# Mutating a nanobody against an Hsp90 activator homologue

The starting design was a 112-residue nanobody docked against a Planctomycetota protein, the Activator of Hsp90 ATPase homologue 1/2-like C-terminal domain-containing protein. All structures and effects on binding here are a prediction model's plausible guesses, not measurements. Residues are numbered sequentially along each chain, not by an antibody scheme.

Target: MKEVRGPVGFSTEIWIGAPLPRVWQLATKGAWLDQFFTTATSGNLDAPGRVRLSWGDIQEEVEVLSSAWEKKTVFRWVAYQLKYATRVTFALKAKPGMTLFSISESGWKRDAAGVESSLHHAIGWTHFLAQLKAFAQFGVQLRG

Starting nanobody: EVQLVESGGGLVQAGGSLRLSCVASGIPFSKLNPAWYRQPPGNERDWVATIPKKKLYYADSVKGRFTVSRDNAKNTLYLQMNSLEPEDTATYYCWDGLRDIWGQGTLVTVSS

Modelled complex:
Amino acid sequence: MKEVRGPVGFSTEIWIGAPLPRVWQLATKGAWLDQFFTTATSGNLDAPGRVRLSWGDIQEEVEVLSSAWEKKTVFRWVAYQLKYATRVTFALKAKPGMTLFSISESGWKRDAAGVESSLHHAIGWTHFLAQLKAFAQFGVQLRG
Amino acid sequence: EVQLVESGGGLVQAGGSLRLSCVASGIPFSKLNPAWYRQPPGNERDWVATIPKKKLYYADSVKGRFTVSRDNAKNTLYLQMNSLEPEDTATYYCWDGLRDIWGQGTLVTVSS
């Protein structure tokens, strides 16, 4: 097996039993994110700009770099317990009555701190996917 | 069955005001996550404002000019639109985010 070179990253995804336009709105509008994910969100992830995501007293600043309507949004933020940014991509694909929601993130240095941070983010985004699926399909909030 | 019906649209001069209403039937309004969306001519339908509980949310383009409110006793969502601009011309829709249900829309035309 060849050694992997370059920045550390991950990709994760989930099938959501809801139409793509609905999933896009729920995942990108701060008003909807606050219903299942954040406690406060200062803007939307569907246009370039800065957005603050809050969970009670915890805040994360996000810079949306690009967004393609109902296809993908790309943003960056400072990685957990590090002093540099990683890049996150939300990507959506449809099939009848269903949406594949994919999240990828990359940009960690290949060292112990980078690997640990990447695992923390992978767990967090997997929780987000579960929360999004529950809310989109059933109107259920798993946050708590 | 849940239905949403918008009203209050019309023709107004730039700088003017309108108040839109969205009346829900078939379910108590407290069980909805209602929002206002709008679709300008030739463009996509996009989010304007919502008040899912007590917190107010507005698109940047309408902040300071539009006010969303709700009256659960009347099963009604309101959008007070002040300082209207020609760019606010659109069909305005009420949407329940929990059930993905739309009203029929009400047309707002802002003339210069």
């Amino acid at each position: 097996m060849k050694e992997v070179r370059g920045p550390v990253g991950f990709s994760t995804e989930i099938w959501i039993g809801a139409p793509l336009p609905r999933v896009w709105q729920l995942a990108t509008k701060g008003a909807w994110l606050d219903q299942f994910f954040t406690t406060a969100t200062s803007g939307n992830l569907d246009a370039p700009g800065r957005v603050r995501l809050s969970w009670g007293d915890i805040q994360e600043e996000v810079e949306v770099l690009s967004s393609a309507w109902e296809k993908k949004t790309v943003f960056r933020w400072v990685a957990y317990q590090l002093k540099y940014a990683t890049r996150v991509t939300f990507a959506l694909k449809a099939k009848p009555g269903m949406t594949l929601f994919s999240i990828s993130e990359s940009g960690w240095k290949r060292d112990a701190a980078g690997v640990e941070s990447s695992l923390h983010h992978a767990i967090g985004w997997t929780h987000f996917l579960a929360q999004l699926k529950a809310f989109a399909q059933f109107g259920v909030q798993l946050r708590g | 069955e849940v239905q949403l019906v918008e009203s209050g649209g019309g023709l107004v001069q730039a700088g003017g005001s309108l108040r839109l209403s969205c009346v829900a039937s078939g379910i108590p309004f407290s069980k909805l996550n209602p929002a206002w969306y709008r679709q300008p001519p030739g463009n996509e339908r996009d989010w304007v404002a919502t008040i899912p509980k007590k917190k107010l949310y507005y698109a940047d383009s309408v902040k300071g000019r539009f006010t969303v409110s709700r009256d659960n006793a009347k099963n009604t969502l309101y959008l007070q639109m002040n300082s209207l601009e020609p760019e606010d011309t659109a069909t305005y829709y009420c949407w329940d985010g929990l059930r993905d249900i739309w009203g029929q829309g009400t047309l707002v035309t802002v003339s210069s």

The nanobody sat mostly on helices. Its Asn33, Ala35 and Trp95 gathered around target Trp32, while its CDR2 loop met target Ala31, Asp34 and Gln35, and CDR3 reached target Arg22 and Phe135. In the framework, Tyr37 hydrogen-bonded to target Gln25 and Trp32, and Asp46 formed a salt bridge with target Lys29. All mutations below were in the nanobody.

Mutant 1. Gly97Ala+Leu98Trp+Asp100Ser changed CDR3, where Gly97 made a backbone hydrogen bond to target Arg22, Asp100 rested against that arginine, and Leu98 touched target Phe135. Predicted affinity decreased sharply. No reliable pose emerged; crowding is possible, but no single mutation can be blamed.

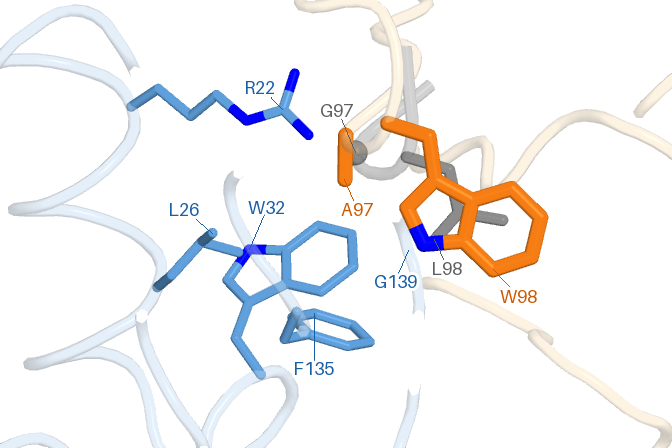
Leu98Trp and Gly97Ala near target Arg22, Trp32 and Phe135, with old side chains gray, new ones orange and target residues blue. Each close-up shows one of several predicted models, with close polar atoms joined by dashes; the text counts only contacts that most of the models share.

Mutant 2. Tyr57Glu+Leu98Gln replaced that same leucine and a CDR2 tyrosine that lay against target Ala31 and Asp34, hydrogen-bonding to the latter. The pair was expected to hurt badly. The docking became uncertain, perhaps partly because glutamate brought a negative charge toward target Asp34.

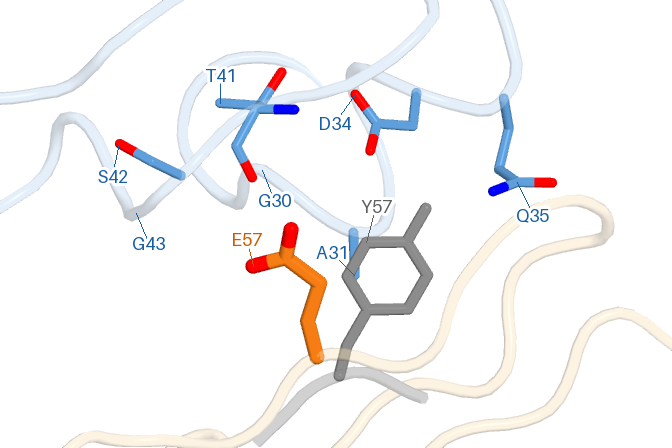
Tyr57Glu laid onto the earlier pose, near target Ala31 and Asp34.

Mutant 3. Ala35Ile+Thr50Ser altered an alanine touching target Trp32 and a threonine grazing target Ala31 and Trp32. The modelled interaction got much weaker. There was no dependable pose, though isoleucine may have been too bulky beside the tryptophan.

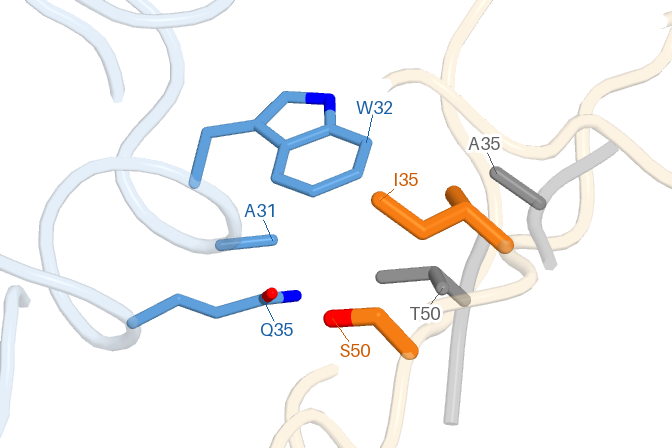
Ala35Ile and Thr50Ser with target Ala31, Trp32 and Gln35.

Mutant 4. Thr50Arg+Pro52Asp+Tyr57Phe changed CDR2 residues beside target Ala31, Gln35 and Asp34, respectively. This was computed to be highly unfavorable. The nanobody could not be placed confidently, and either new charge or the missing tyrosine hydroxyl could have been responsible.

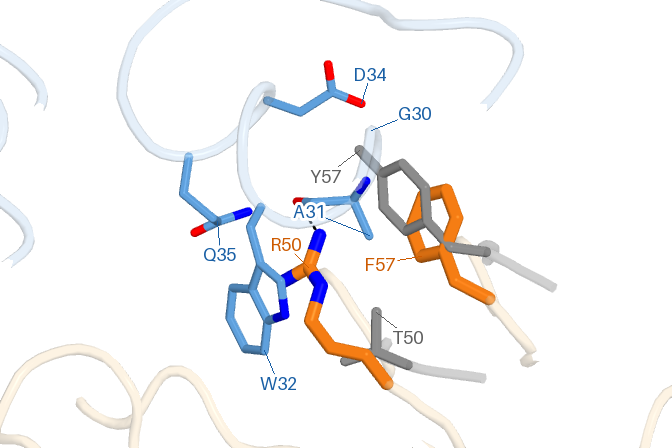
Tyr57Phe and Thr50Arg with target Ala31, Trp32 and Asp34.

Mutant 5. Asn33Tyr enlarged a CDR1 residue resting on target Trp32. Predicted affinity increased, and this mutant replaced the starting design as the current lead. Tyr33 touched both Trp32 and Gln35 of the target, probably because its ring covered more of the helix. Nanobody Leu98 also gained contact with target Gly139.

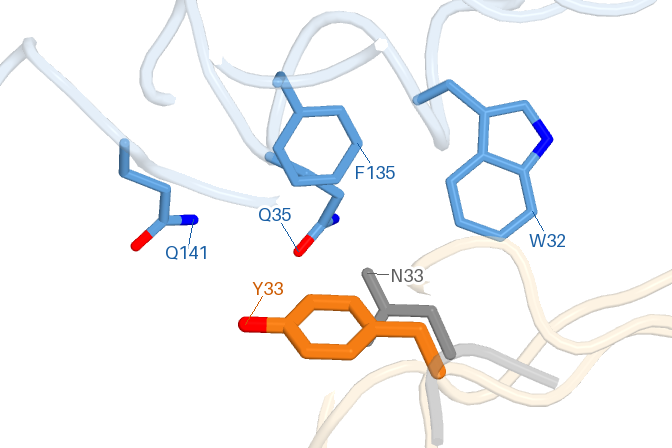
Asn33Tyr among target Trp32, Gln35, Phe135 and Gln141.

Mutant 6. Leu98Ile reshaped a residue that now touched target Gly139 and hydrogen-bonded through its backbone to target Arg22. Predicted affinity was essentially unchanged, so the current lead stayed. Ile98 kept both contacts and added target Phe135, while nanobody Trp95 reached target Arg22. The two hydrophobic isomers seemed interchangeable.

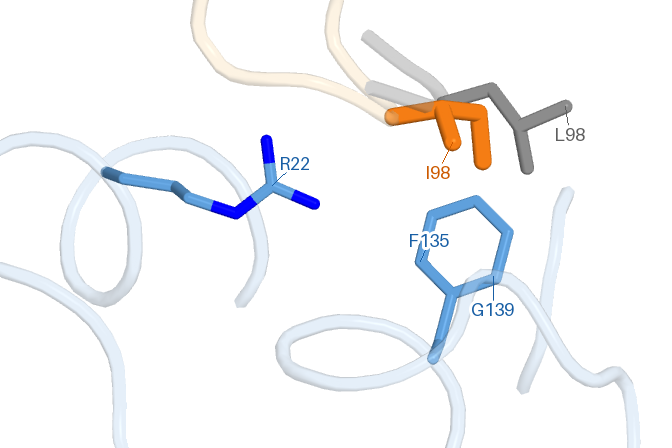
Leu98Ile with target Arg22, Phe135 and Gly139.

Mutant 7. Tyr57Ile exchanged the tyrosine on target Ala31 and Asp34 for a branched hydrocarbon. The mutant was expected to be a far weaker binder. It had no trustworthy pose, suggesting that hydrophobicity alone could not replace the ring and its hydrogen bond.

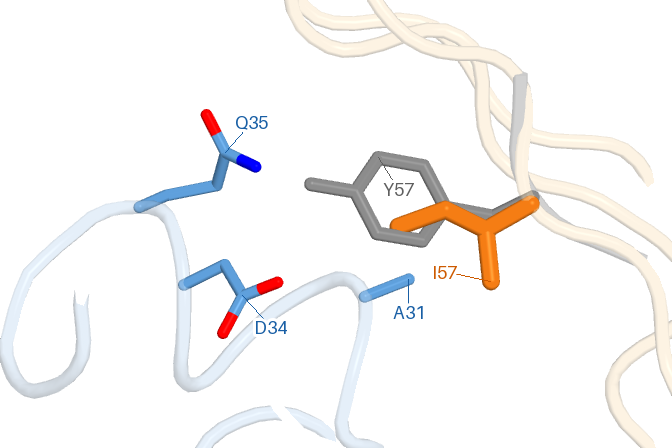
Tyr57Ile laid onto the earlier pose, near target Ala31, Asp34 and Gln35.

Mutant 8. Pro34Ile changed a CDR1 residue with no consistent target contact. It was computed to be unfavorable and was not kept. Ile34 brushed target Trp32, and nanobody Trp95 gained contacts with target Arg22 and Gln25, none of which explains the decline.

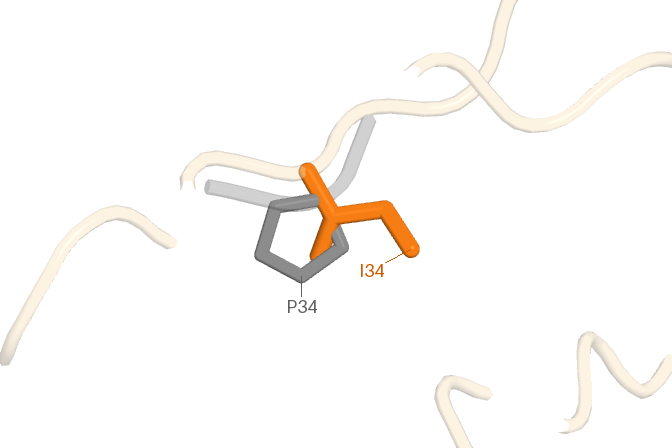
Pro34Ile, with no target residue close enough to draw.

Mutant 9. Tyr33Arg+Ala35Ser+Asp100His replaced two neighbors of target Trp32 and the aspartate against target Arg22. The modelled interaction weakened greatly. No clear pose remained; plausibly the tryptophan's surroundings became too polar, or the arginine lost a useful acidic neighbor.

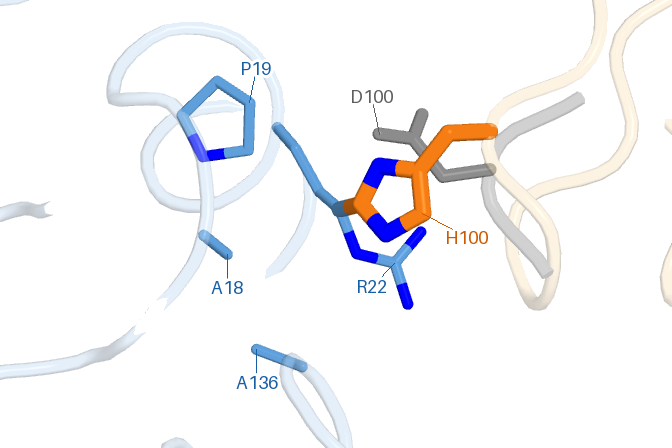
Asp100His near target Pro19 and Arg22.

Mutant 10. Thr50Ile altered the threonine that lightly touched target Ala31 and Trp32. Predicted affinity fell steeply. With the pose unresolved, the cause is unclear, though the site may need a hydroxyl or lack room for more bulk.

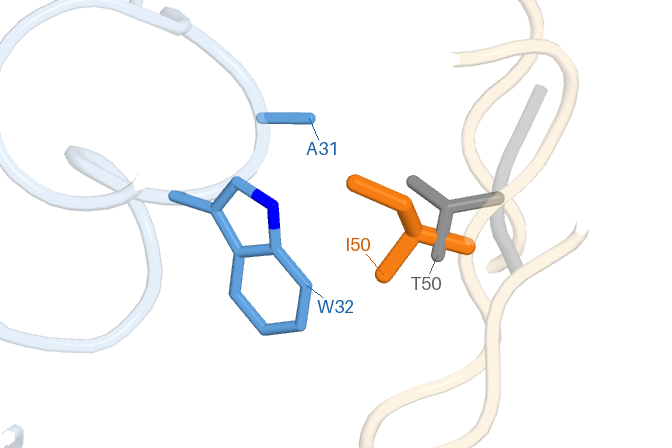
Thr50Ile beside target Ala31 and Trp32.

Mutant 11. Tyr57Lys+Leu98Phe swapped the tyrosine bonded to target Asp34 and the leucine against target Gly139. The combination was expected to hurt severely. Although lysine could in principle pair with aspartate, no convincing complex formed, consistent with a need for the tyrosine itself.

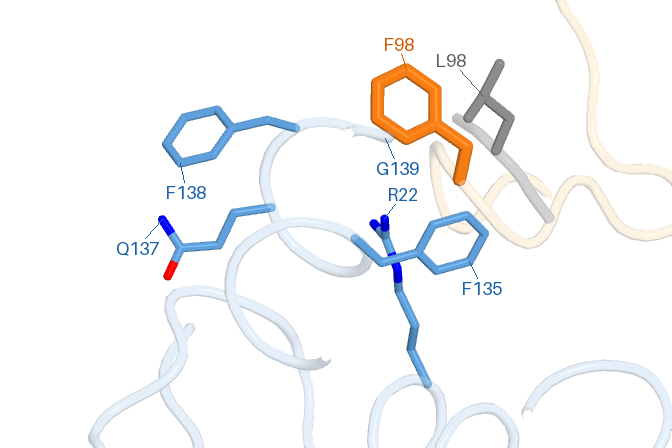
Leu98Phe near target Arg22, Phe135 and Gly139.

Mutant 12. Tyr57Asp+Gly97Arg+Asp100Ala changed one partner of target Asp34 and two of target Arg22. The result was computed to be strongly unfavorable. Its placement was uncertain, possibly because like charges would have faced each other at both sites.

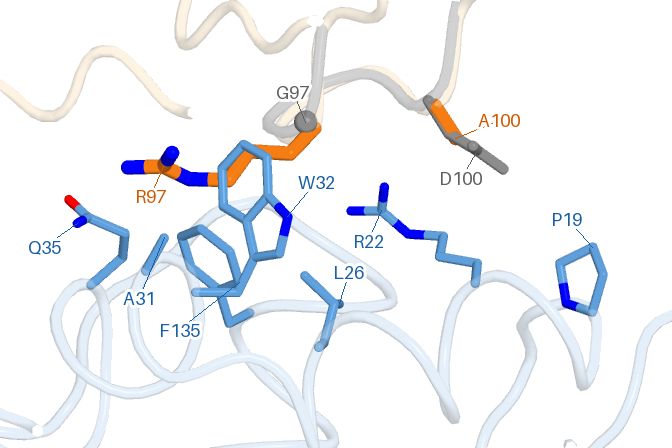
Gly97Arg and Asp100Ala laid onto the earlier pose, near target Arg22, Leu26 and Trp32.

Mutant 13. Asp100Gln put a longer, neutral side chain at the position against target Arg22. Predicted affinity dropped a long way. The model settled on no firm pose, hinting that aspartate's charge, its short reach, or both mattered.

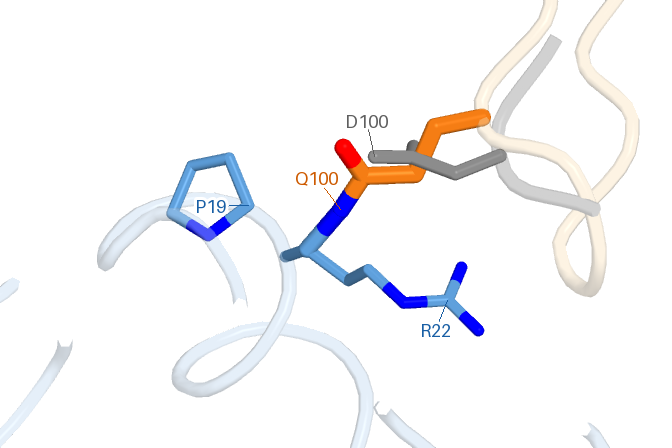
Asp100Gln with target Pro19 and Arg22.

Mutant 14. Leu98Gln, now on its own, made the side chain touching target Gly139 polar. The modelled interaction got far weaker. Gln98 still touched that glycine and hydrogen-bonded to its backbone, but the bond to target Arg22 disappeared. The new bond apparently could not repay that loss and the cost of shedding water from an amide.

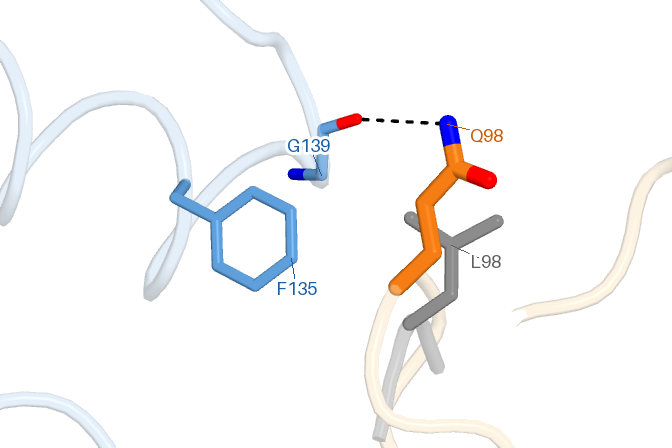
Leu98Gln beside target Phe135 and Gly139.

Mutant 15. Pro52Asn replaced the CDR2 proline lying against target Gln35. It was expected to help, and joined Tyr33 in the current lead. Asn52 only grazed that glutamine, but nanobody Asp46 gained a hydrogen bond to target Gln25, and nanobody Trp95 met target Arg22. A more flexible loop may have let the nanobody settle differently.

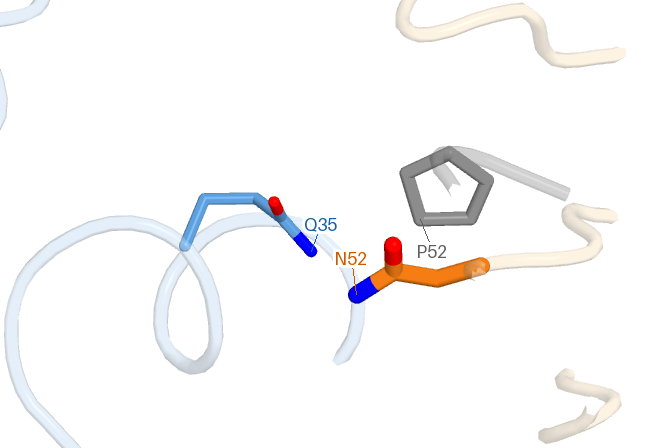
Pro52Asn next to target Gln35.

Mutant 16. Asp100Glu lengthened the acid against target Arg22 by one carbon. This mutant was expected to be a much weaker binder. It lacked a reliable pose despite keeping the charge, so, taken with the glutamine result, length probably mattered here.

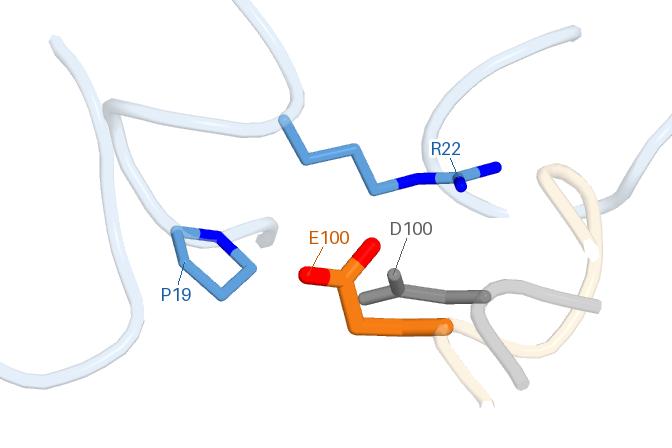
Asp100Glu with target Pro19 and Arg22.

Mutant 17. Pro34Ile+Gly97Pro changed the proline with no consistent contact and the glycine whose backbone bonded to target Arg22. The modelled interaction got stronger, and both entered the current lead. Pro97 kept the bond and pressed against target Trp32, which Ile34 brushed. Nanobody Tyr33 reached target Phe135, and Asn52 bonded to the backbone of target Ala31 and leaned on target Gln35, while nanobody Asp46 lost its bond to target Gln25. Since Pro34Ile had been unfavorable in an earlier lead, Pro97 may have driven the gain, but it was never tested alone.

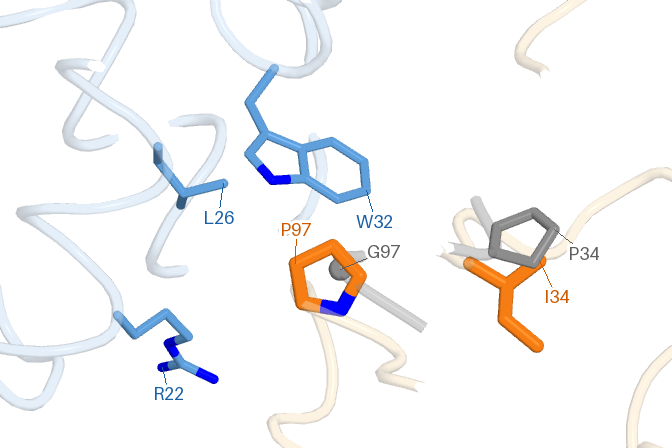
Gly97Pro and Pro34Ile with target Arg22, Leu26 and Trp32.

Mutant 18. Leu56Glu+Pro97Ile+Leu98Ile altered a CDR2 leucine without lasting target contact, the proline on target Trp32, and the leucine on target Phe135 and Gly139. Predicted affinity increased, and all three were kept. Glu56 made no stable contact, and Ile98 retained leucine's partners. Ile97 kept the backbone bond and nestled against target Arg22, Leu26 and Trp32, while nanobody Trp95 left that tryptophan and Asp100 gained a salt bridge to target Arg22. Fuller packing at position 97 is a likely explanation, though it was not isolated.

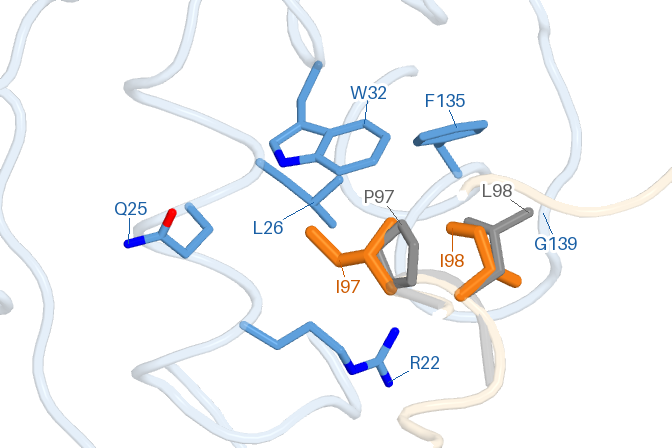
Leu98Ile and Pro97Ile among target Arg22, Leu26, Trp32 and Phe135.

The best design overall was mutant 18, carrying Asn33Tyr+Pro34Ile+Pro52Asn+Leu56Glu+Gly97Ile+Leu98Ile. It had a confidently modelled interface and was expected to be a far stronger binder than the start.

Final nanobody: EVQLVESGGGLVQAGGSLRLSCVASGIPFSKLYIAWYRQPPGNERDWVATINKKKEYYADSVKGRFTVSRDNAKNTLYLQMNSLEPEDTATYYCWDIIRDIWGQGTLVTVSS

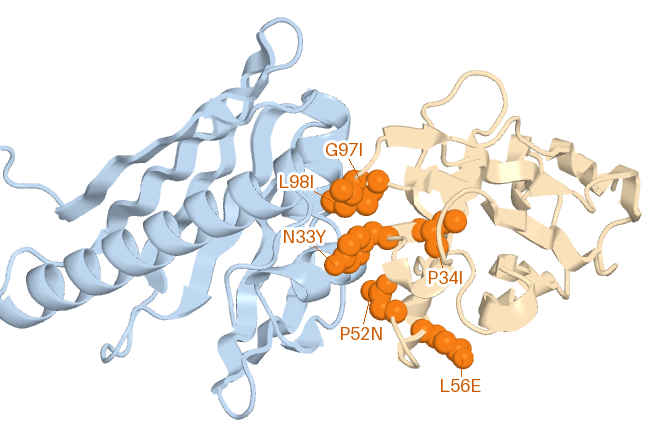
The final complex, with the target pale blue, the nanobody pale orange and side chains that differ from the start as orange spheres.

Against this target, the predictions favor hydrophobic cover over its Leu26, Trp32 and Phe135, flanked by well-fitted polar contacts. On the nanobody, that means tyrosine at 33, leucine or isoleucine at 98, and probably isoleucine at 97 and a small alanine at 35. They favor Tyr57 against target Asp34, Asp100 against target Arg22, threonine at 50, and asparagine over proline at 52. Nanobody Tyr37, Trp47 and the salt bridges from Asp46 and Lys55 also support the modelled interface, but were never varied.

The predictions argue against replacing Tyr57, lengthening Asp100 even with its charge intact, putting polar glutamine at 98, or adding bulk at 50, however light that residue's contact looks.